An exposed tryptophan, just ahead of the catalytic cysteines, marks the surface of bacterial thioredoxin addressed here by an 80-residue helical minibinder. Structures and binding outcomes alike are predictions, with no affinity measurements behind them.

Target sequence: MSNDAIELTTDNFEAEVLESDLPVVVDFWAEWCGPCKALSPLVDELAAEYDGQVKVGKVDIDSNTHLANEHRIQAVPTLIFFHKGHVLRRLTGNVSRSQLEEMFEQLVEVAEEDEA

Starting binder: SPELERLEAELIELVEFNKEMAIEKLGAMIAARAVYEASIGKDDGEANEVNFRTAEGMFKSFARNYLRLKEKLREVRALL

Predicted structure:
């Protein structure tokens, strides 16, 4: 985990994600998930790159089972993209760098259009 | 108690969700294990092991949640 990605739990999810002024990317992961660990450095890199434009958080599904059930997480990794408390998209499984970069750019564009 | 009845209904839904997922992930785990075992010592063996261990983790997670939620549901029903 990097200093730029927020640890999300049941206790802070509403404030950090649903009430966020920025679009939010949430990475649902687990300790036993190899693909999650492979994805993590890319997520951390993009969190740093889009700091101030996109908030990035991570949810450990084993420590936050209610939160994972609430979002009906069926596999890890799952990335859920939020803007103004609404789910815009979810990506599950093998996520390429280009897919993830494209999604971050789309979030920035959506946020800029709403401000305009 | 209306609050306990609402909690019971939520727990029934979550028990069923985790049960269905555990059954699905068990099948996925068994299939992934067979692929991994057939590939030991081959170029894709390491990747197949990762896939198997991930499927195993998914199954165990849902199975553990299922059992925990079933026990909580039993406790709630005892209060009704």

The binder's first helix runs past target N69, R72 and Q74. Its second covers the target's W32–P35 segment and reaches D62, T65, Q74 and A75. Every edit is made to the binder, and each variant is built on and compared with the current lead, the best design so far.

The first variant, E75→K, reverses the charge of a second-helix residue with no stable target contact. Relative to the starting design, it is predicted to bind about the same. K75 also stays clear of the target, which may explain the indifference, and the edit is not kept.

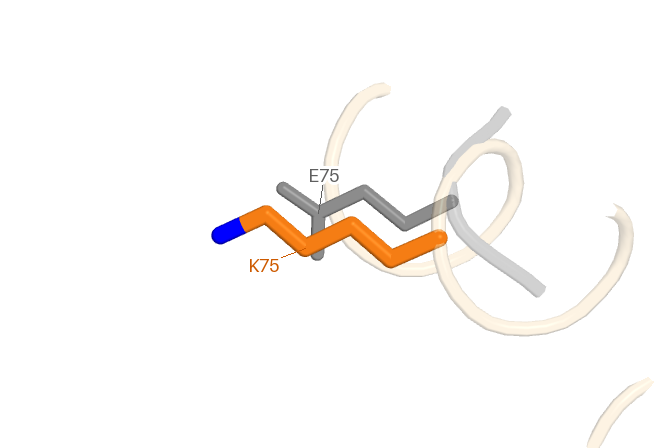
E75→K, with no target residue near enough to draw; close-ups show old side chains in gray, new ones in orange and target residues in blue. Dashes in these pictures mark polar contacts in a single prediction; a bond that most other predictions lack is treated as absent in the text.

M58→N replaces a second-helix methionine that rests against target W32 and A75. The predicted outcome is a large loss of affinity. No reliable binding pose emerges, plausibly because a short, polar amide cannot fill the nonpolar space beside the tryptophan.

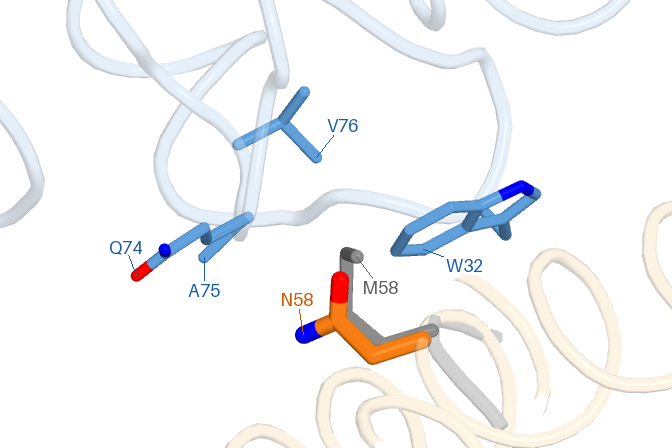
M58→N beside target W32, Q74, A75 and V76.

L14→M/M58→I/F62→I/N65→K alters residues lying against target N69, W32 and A75, Q74, and T65, respectively. Under these edits, the interface is expected to become much weaker. The complex cannot be modelled with confidence. Branched isoleucines may fit poorly where methionine and phenylalanine sat, but no edit can be singled out.

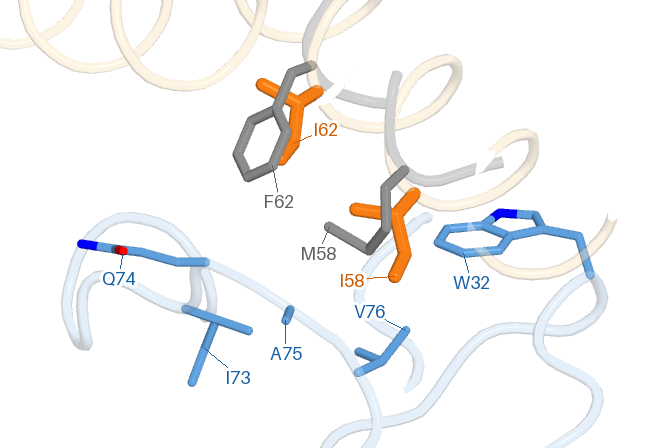
M58→I/F62→I laid onto the earlier pose, near target W32, Q74 and A75.

E20→D/M21→L changes the first helix, where E20 has no lasting contact and M21 leans on target Q74. This variant is predicted to bind better, and it becomes the current lead. D20 remains free and L21 still meets Q74, while binder M58 now reaches target V76 and binder S61 reaches W32. The second helix may be seated more snugly, though neither edit can be credited alone.

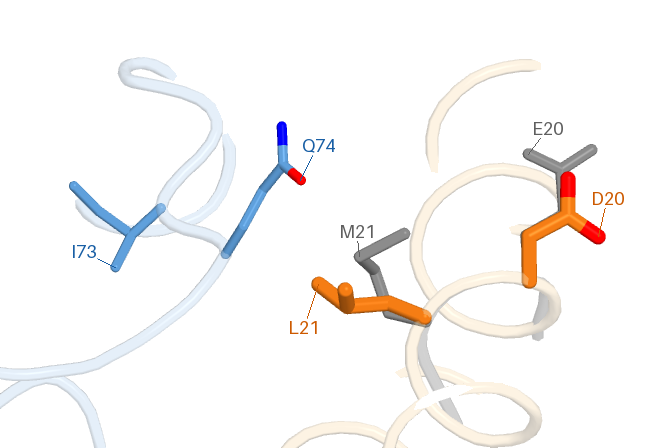
E20→D/M21→L near target I73 and Q74.

V50→A/G57→N/F62→M/N65→V runs along the second helix. V50 and G57 graze target G34 and W32, F62 lies against I73 and Q74, and N65 against T65. A large drop in affinity is predicted. The pose becomes uncertain, perhaps through loss of the aromatic ring or crowding where glycine left room.

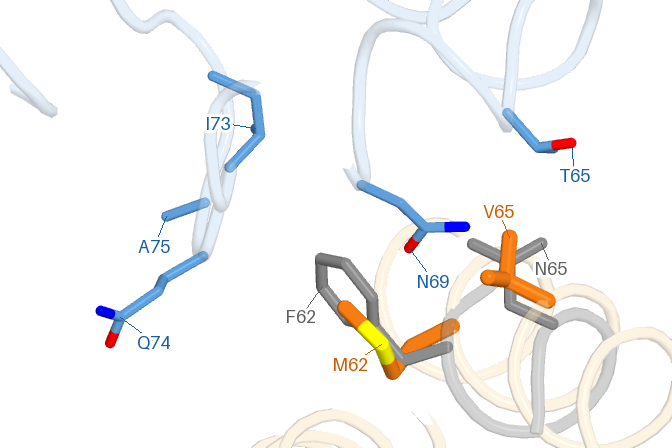
F62→M/N65→V laid onto the earlier pose, near target T65, I73 and Q74.

F62→L changes only the ring that meets target I73 and Q74. The modelled interface becomes weaker. L62 holds no stable contact, and although binder M58 picks up Q74, it leaves V76, and binder T54 loses its hydrogen bond to the G34 backbone. The ring's size and shape seem to help position the helix.

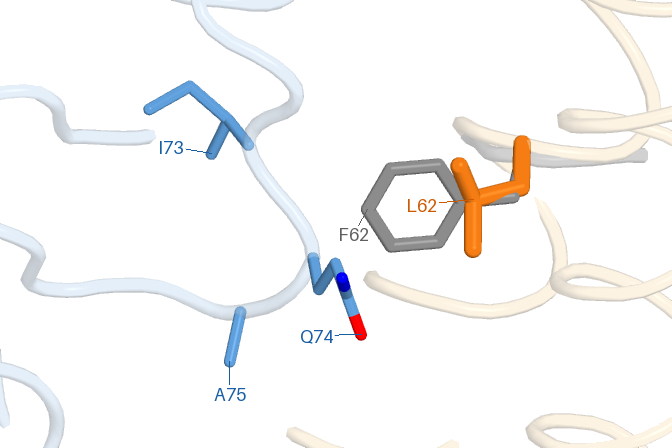
F62→L facing target I73, Q74 and A75.

F17→P/S61→A removes a first-helix ring lying on target R72 and Q74, and a second-helix serine that touches W32 and hydrogen-bonds to D62. Relative to the current lead, the variant is expected to bind far worse. It finds no dependable pose. Proline both removes the ring and tends to break helices, making it a likely but unproven cause.

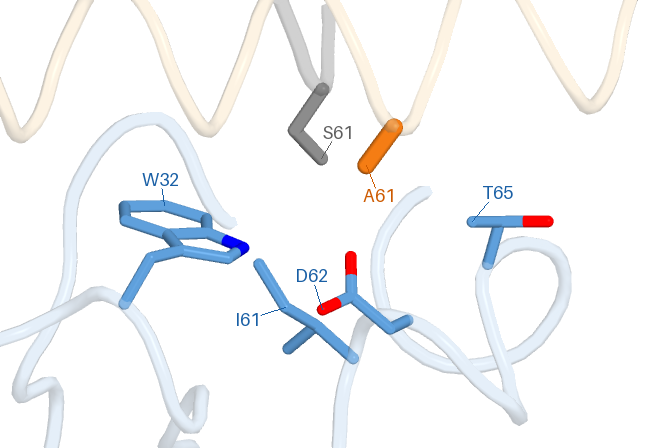
S61→A among target W32, I61, D62 and T65.

In L14→I/L21→Y/K25→E/M58→Q, the original leucines touch target N69 and Q74, K25 hydrogen-bonds to the Q74 backbone, and M58 meets W32, A75 and V76. The prediction is a severe loss of affinity. No convincing complex forms in the model. Glutamate cannot donate lysine's hydrogen bond and glutamine makes position 58 polar, so either could contribute.

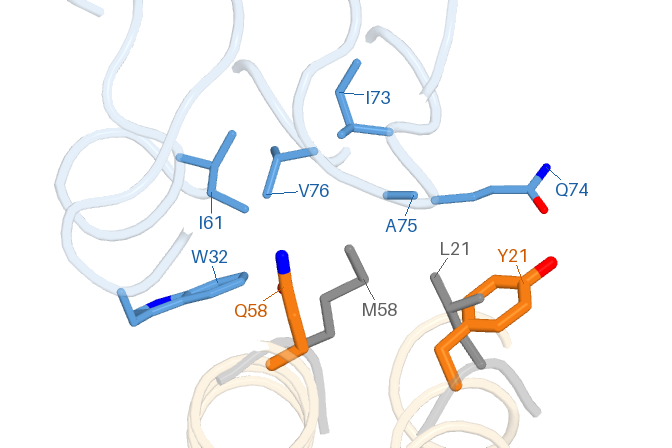
L21→Y/M58→Q laid onto the earlier pose, near target W32, Q74 and A75.

M58→S/F62→Y edits the neighbours that together cover target W32 and I73–V76. The interface is expected to weaken greatly. The binder's placement is again unresolved. Serine probably leaves a gap, as asparagine may have, and the effect of tyrosine's hydroxyl cannot be separated from that.

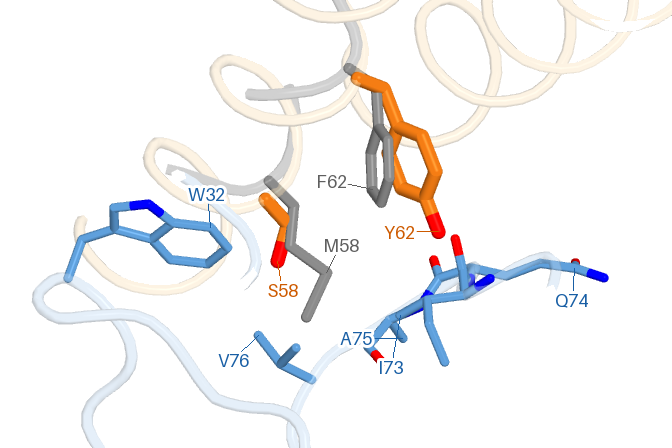
M58→S/F62→Y laid onto the earlier pose, near target W32 and I73–V76.

V15→I/L26→R/L67→E/R68→D involves residues without stable target contacts, apart from R68, which brushes target T65. The variant is predicted to bind better, and all its edits pass into the current lead. None of the new residues holds a contact, so the interface does not explain the gain. Exchanging leucines for charged residues may suit the binder's own surface.

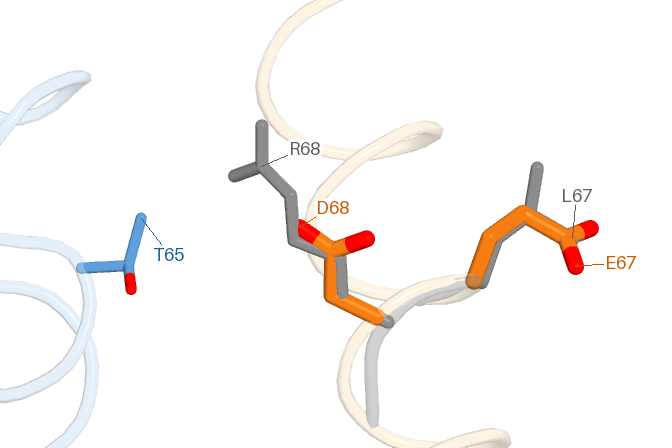
L67→E/R68→D near target T65.

F17→N replaces the ring lying on target R72 and Q74. The predicted outcome is a large loss of affinity. N17 no longer engages the target, and binder N18 loses its hydrogen bond to target N69. Although arginine and glutamine end in polar groups, their long side chains apparently favor a broad nonpolar partner here.

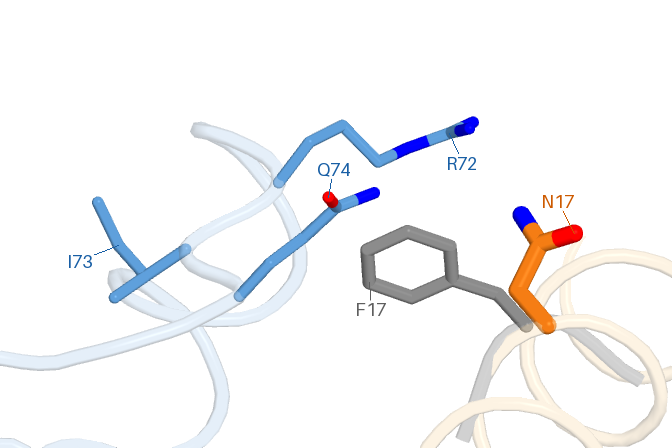
F17→N opposite target R72, I73 and Q74.

S61→F puts a ring in place of the serine that touches target W32 and hydrogen-bonds to D62. Under this edit, the interface is predicted to become stronger, and the variant becomes the current lead. Binder F61 settles against target I61 and A68. Covering this nonpolar patch seems to outweigh losing both the serine's hydrogen bond and one between binder N65 and target N69.

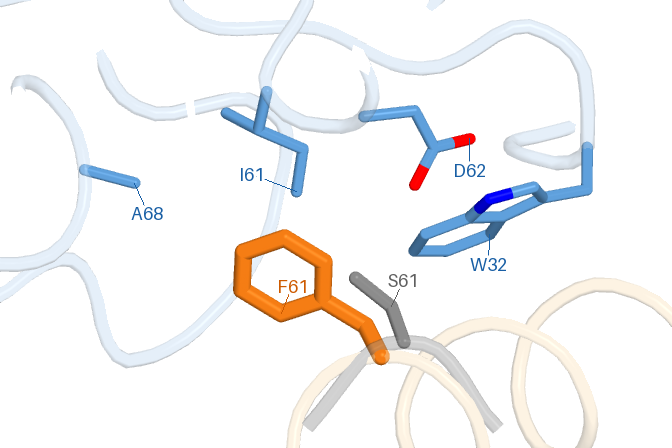
S61→F among target W32, I61, D62 and A68.

L21→K/N65→K replaces the leucine on target Q74 and an asparagine now only skimming T65 and N69. Relative to the current lead, it is predicted to bind far worse. Yet K21 touches and hydrogen-bonds to Q74, K65 lies against T65 and N69 and hydrogen-bonds to the latter, and binder F61 reaches W32. These contacts do not explain the loss, though partly burying charged groups may be costly.

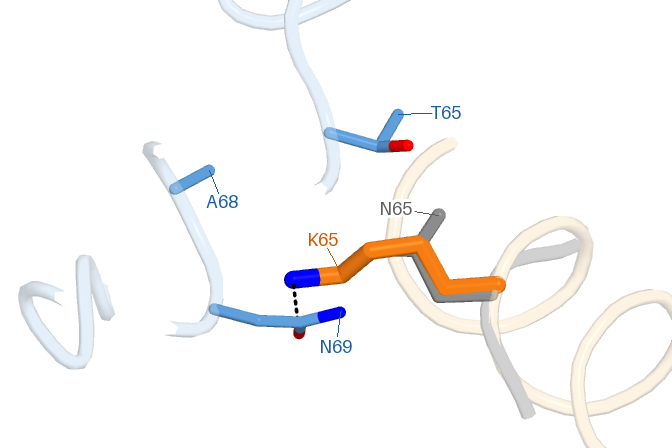
N65→K beside target T65, A68 and N69.

L21→M/A55→W restores the methionine facing target Q74 and enlarges a second-helix alanine with no stable contact. Essentially no change in affinity is predicted, and the current lead stays. M21 meets Q74 as leucine did, while W55 finds no partner. Either nonpolar side chain seems to serve at position 21.

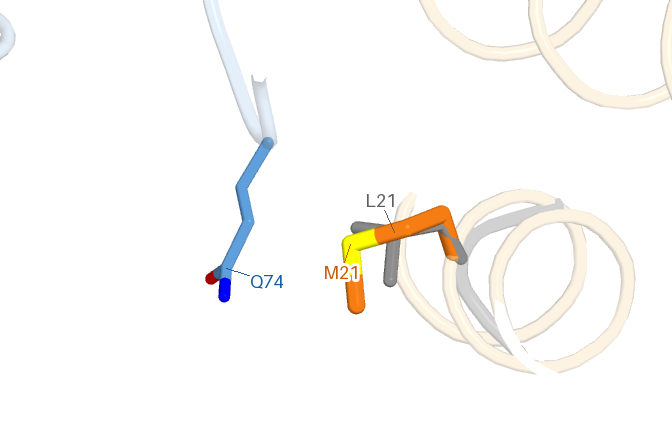
L21→M beside target Q74.

F17→I/L21→F/R53→Q/F61→V changes F17 on target R72 and Q74, L21 on Q74, R53 at the edge of W32, and F61 on target I61 and A68. The modelled interface becomes much weaker. No trustworthy pose remains, possibly because smaller, branched residues cannot replace the rings at 17 and 61, though the edits are not separated.

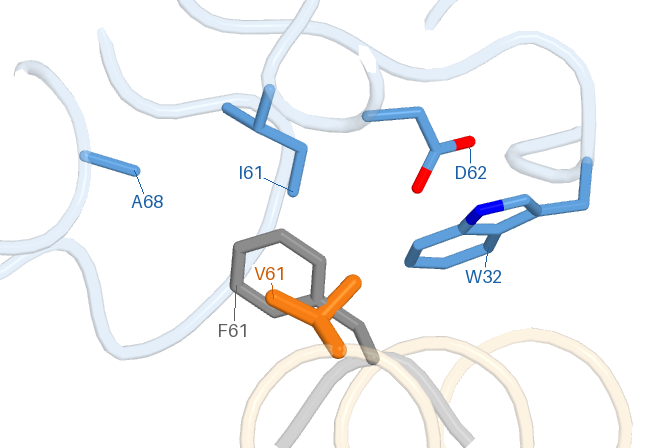
F61→V among target W32, I61, D62 and A68.

T54→M replaces a second-helix threonine that hydrogen-bonds to the backbone of target W32 and G34 and rests on C33 and P35. The variant is expected to bind worse and is set aside. M54 lies against W32, C33 and P35 but forms neither hydrogen bond, suggesting that packing cannot substitute for the hydroxyl.

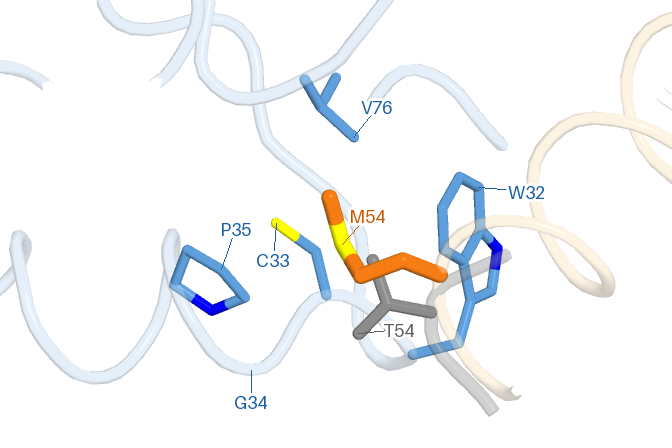
T54→M against target W32, C33, G34 and P35.

The best design overall carries V15→I/E20→D/M21→L/L26→R/S61→F/L67→E/R68→D. It is predicted to bind far better than the starting design, with a confidently modelled interface.

Final binder: SPELERLEAELIELIEFNKDLAIEKRGAMIAARAVYEASIGKDDGEANEVNFRTAEGMFKFFARNYEDLKEKLREVRALL

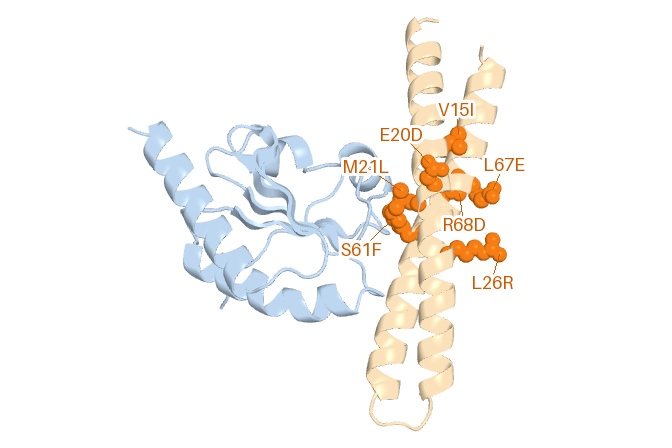
The final complex, with the target in pale blue, the binder in pale orange and side chains that differ from the start as orange spheres.

The predictions favor a nonpolar binder face with well-placed hydrogen bonds. Single edits support phenylalanine at 17 against target R72 and Q74, at 61 against I61 and A68, and at 62 against Q74. They also support methionine at 58 against W32 and A75, and threonine at 54, whose hydroxyl suits the backbone of W32 and G34. Leucine or methionine fits at 21. Binder E13 forms a salt bridge with target R72, L14 and N18 meet N69, and K25 hydrogen-bonds to the Q74 backbone, although none is tested alone. The predictions argue against small or polar replacements at 17 and 58, losing the ring at 62 or the hydroxyl at 54, and introducing lysines together at 21 and 65, even when they add hydrogen bonds.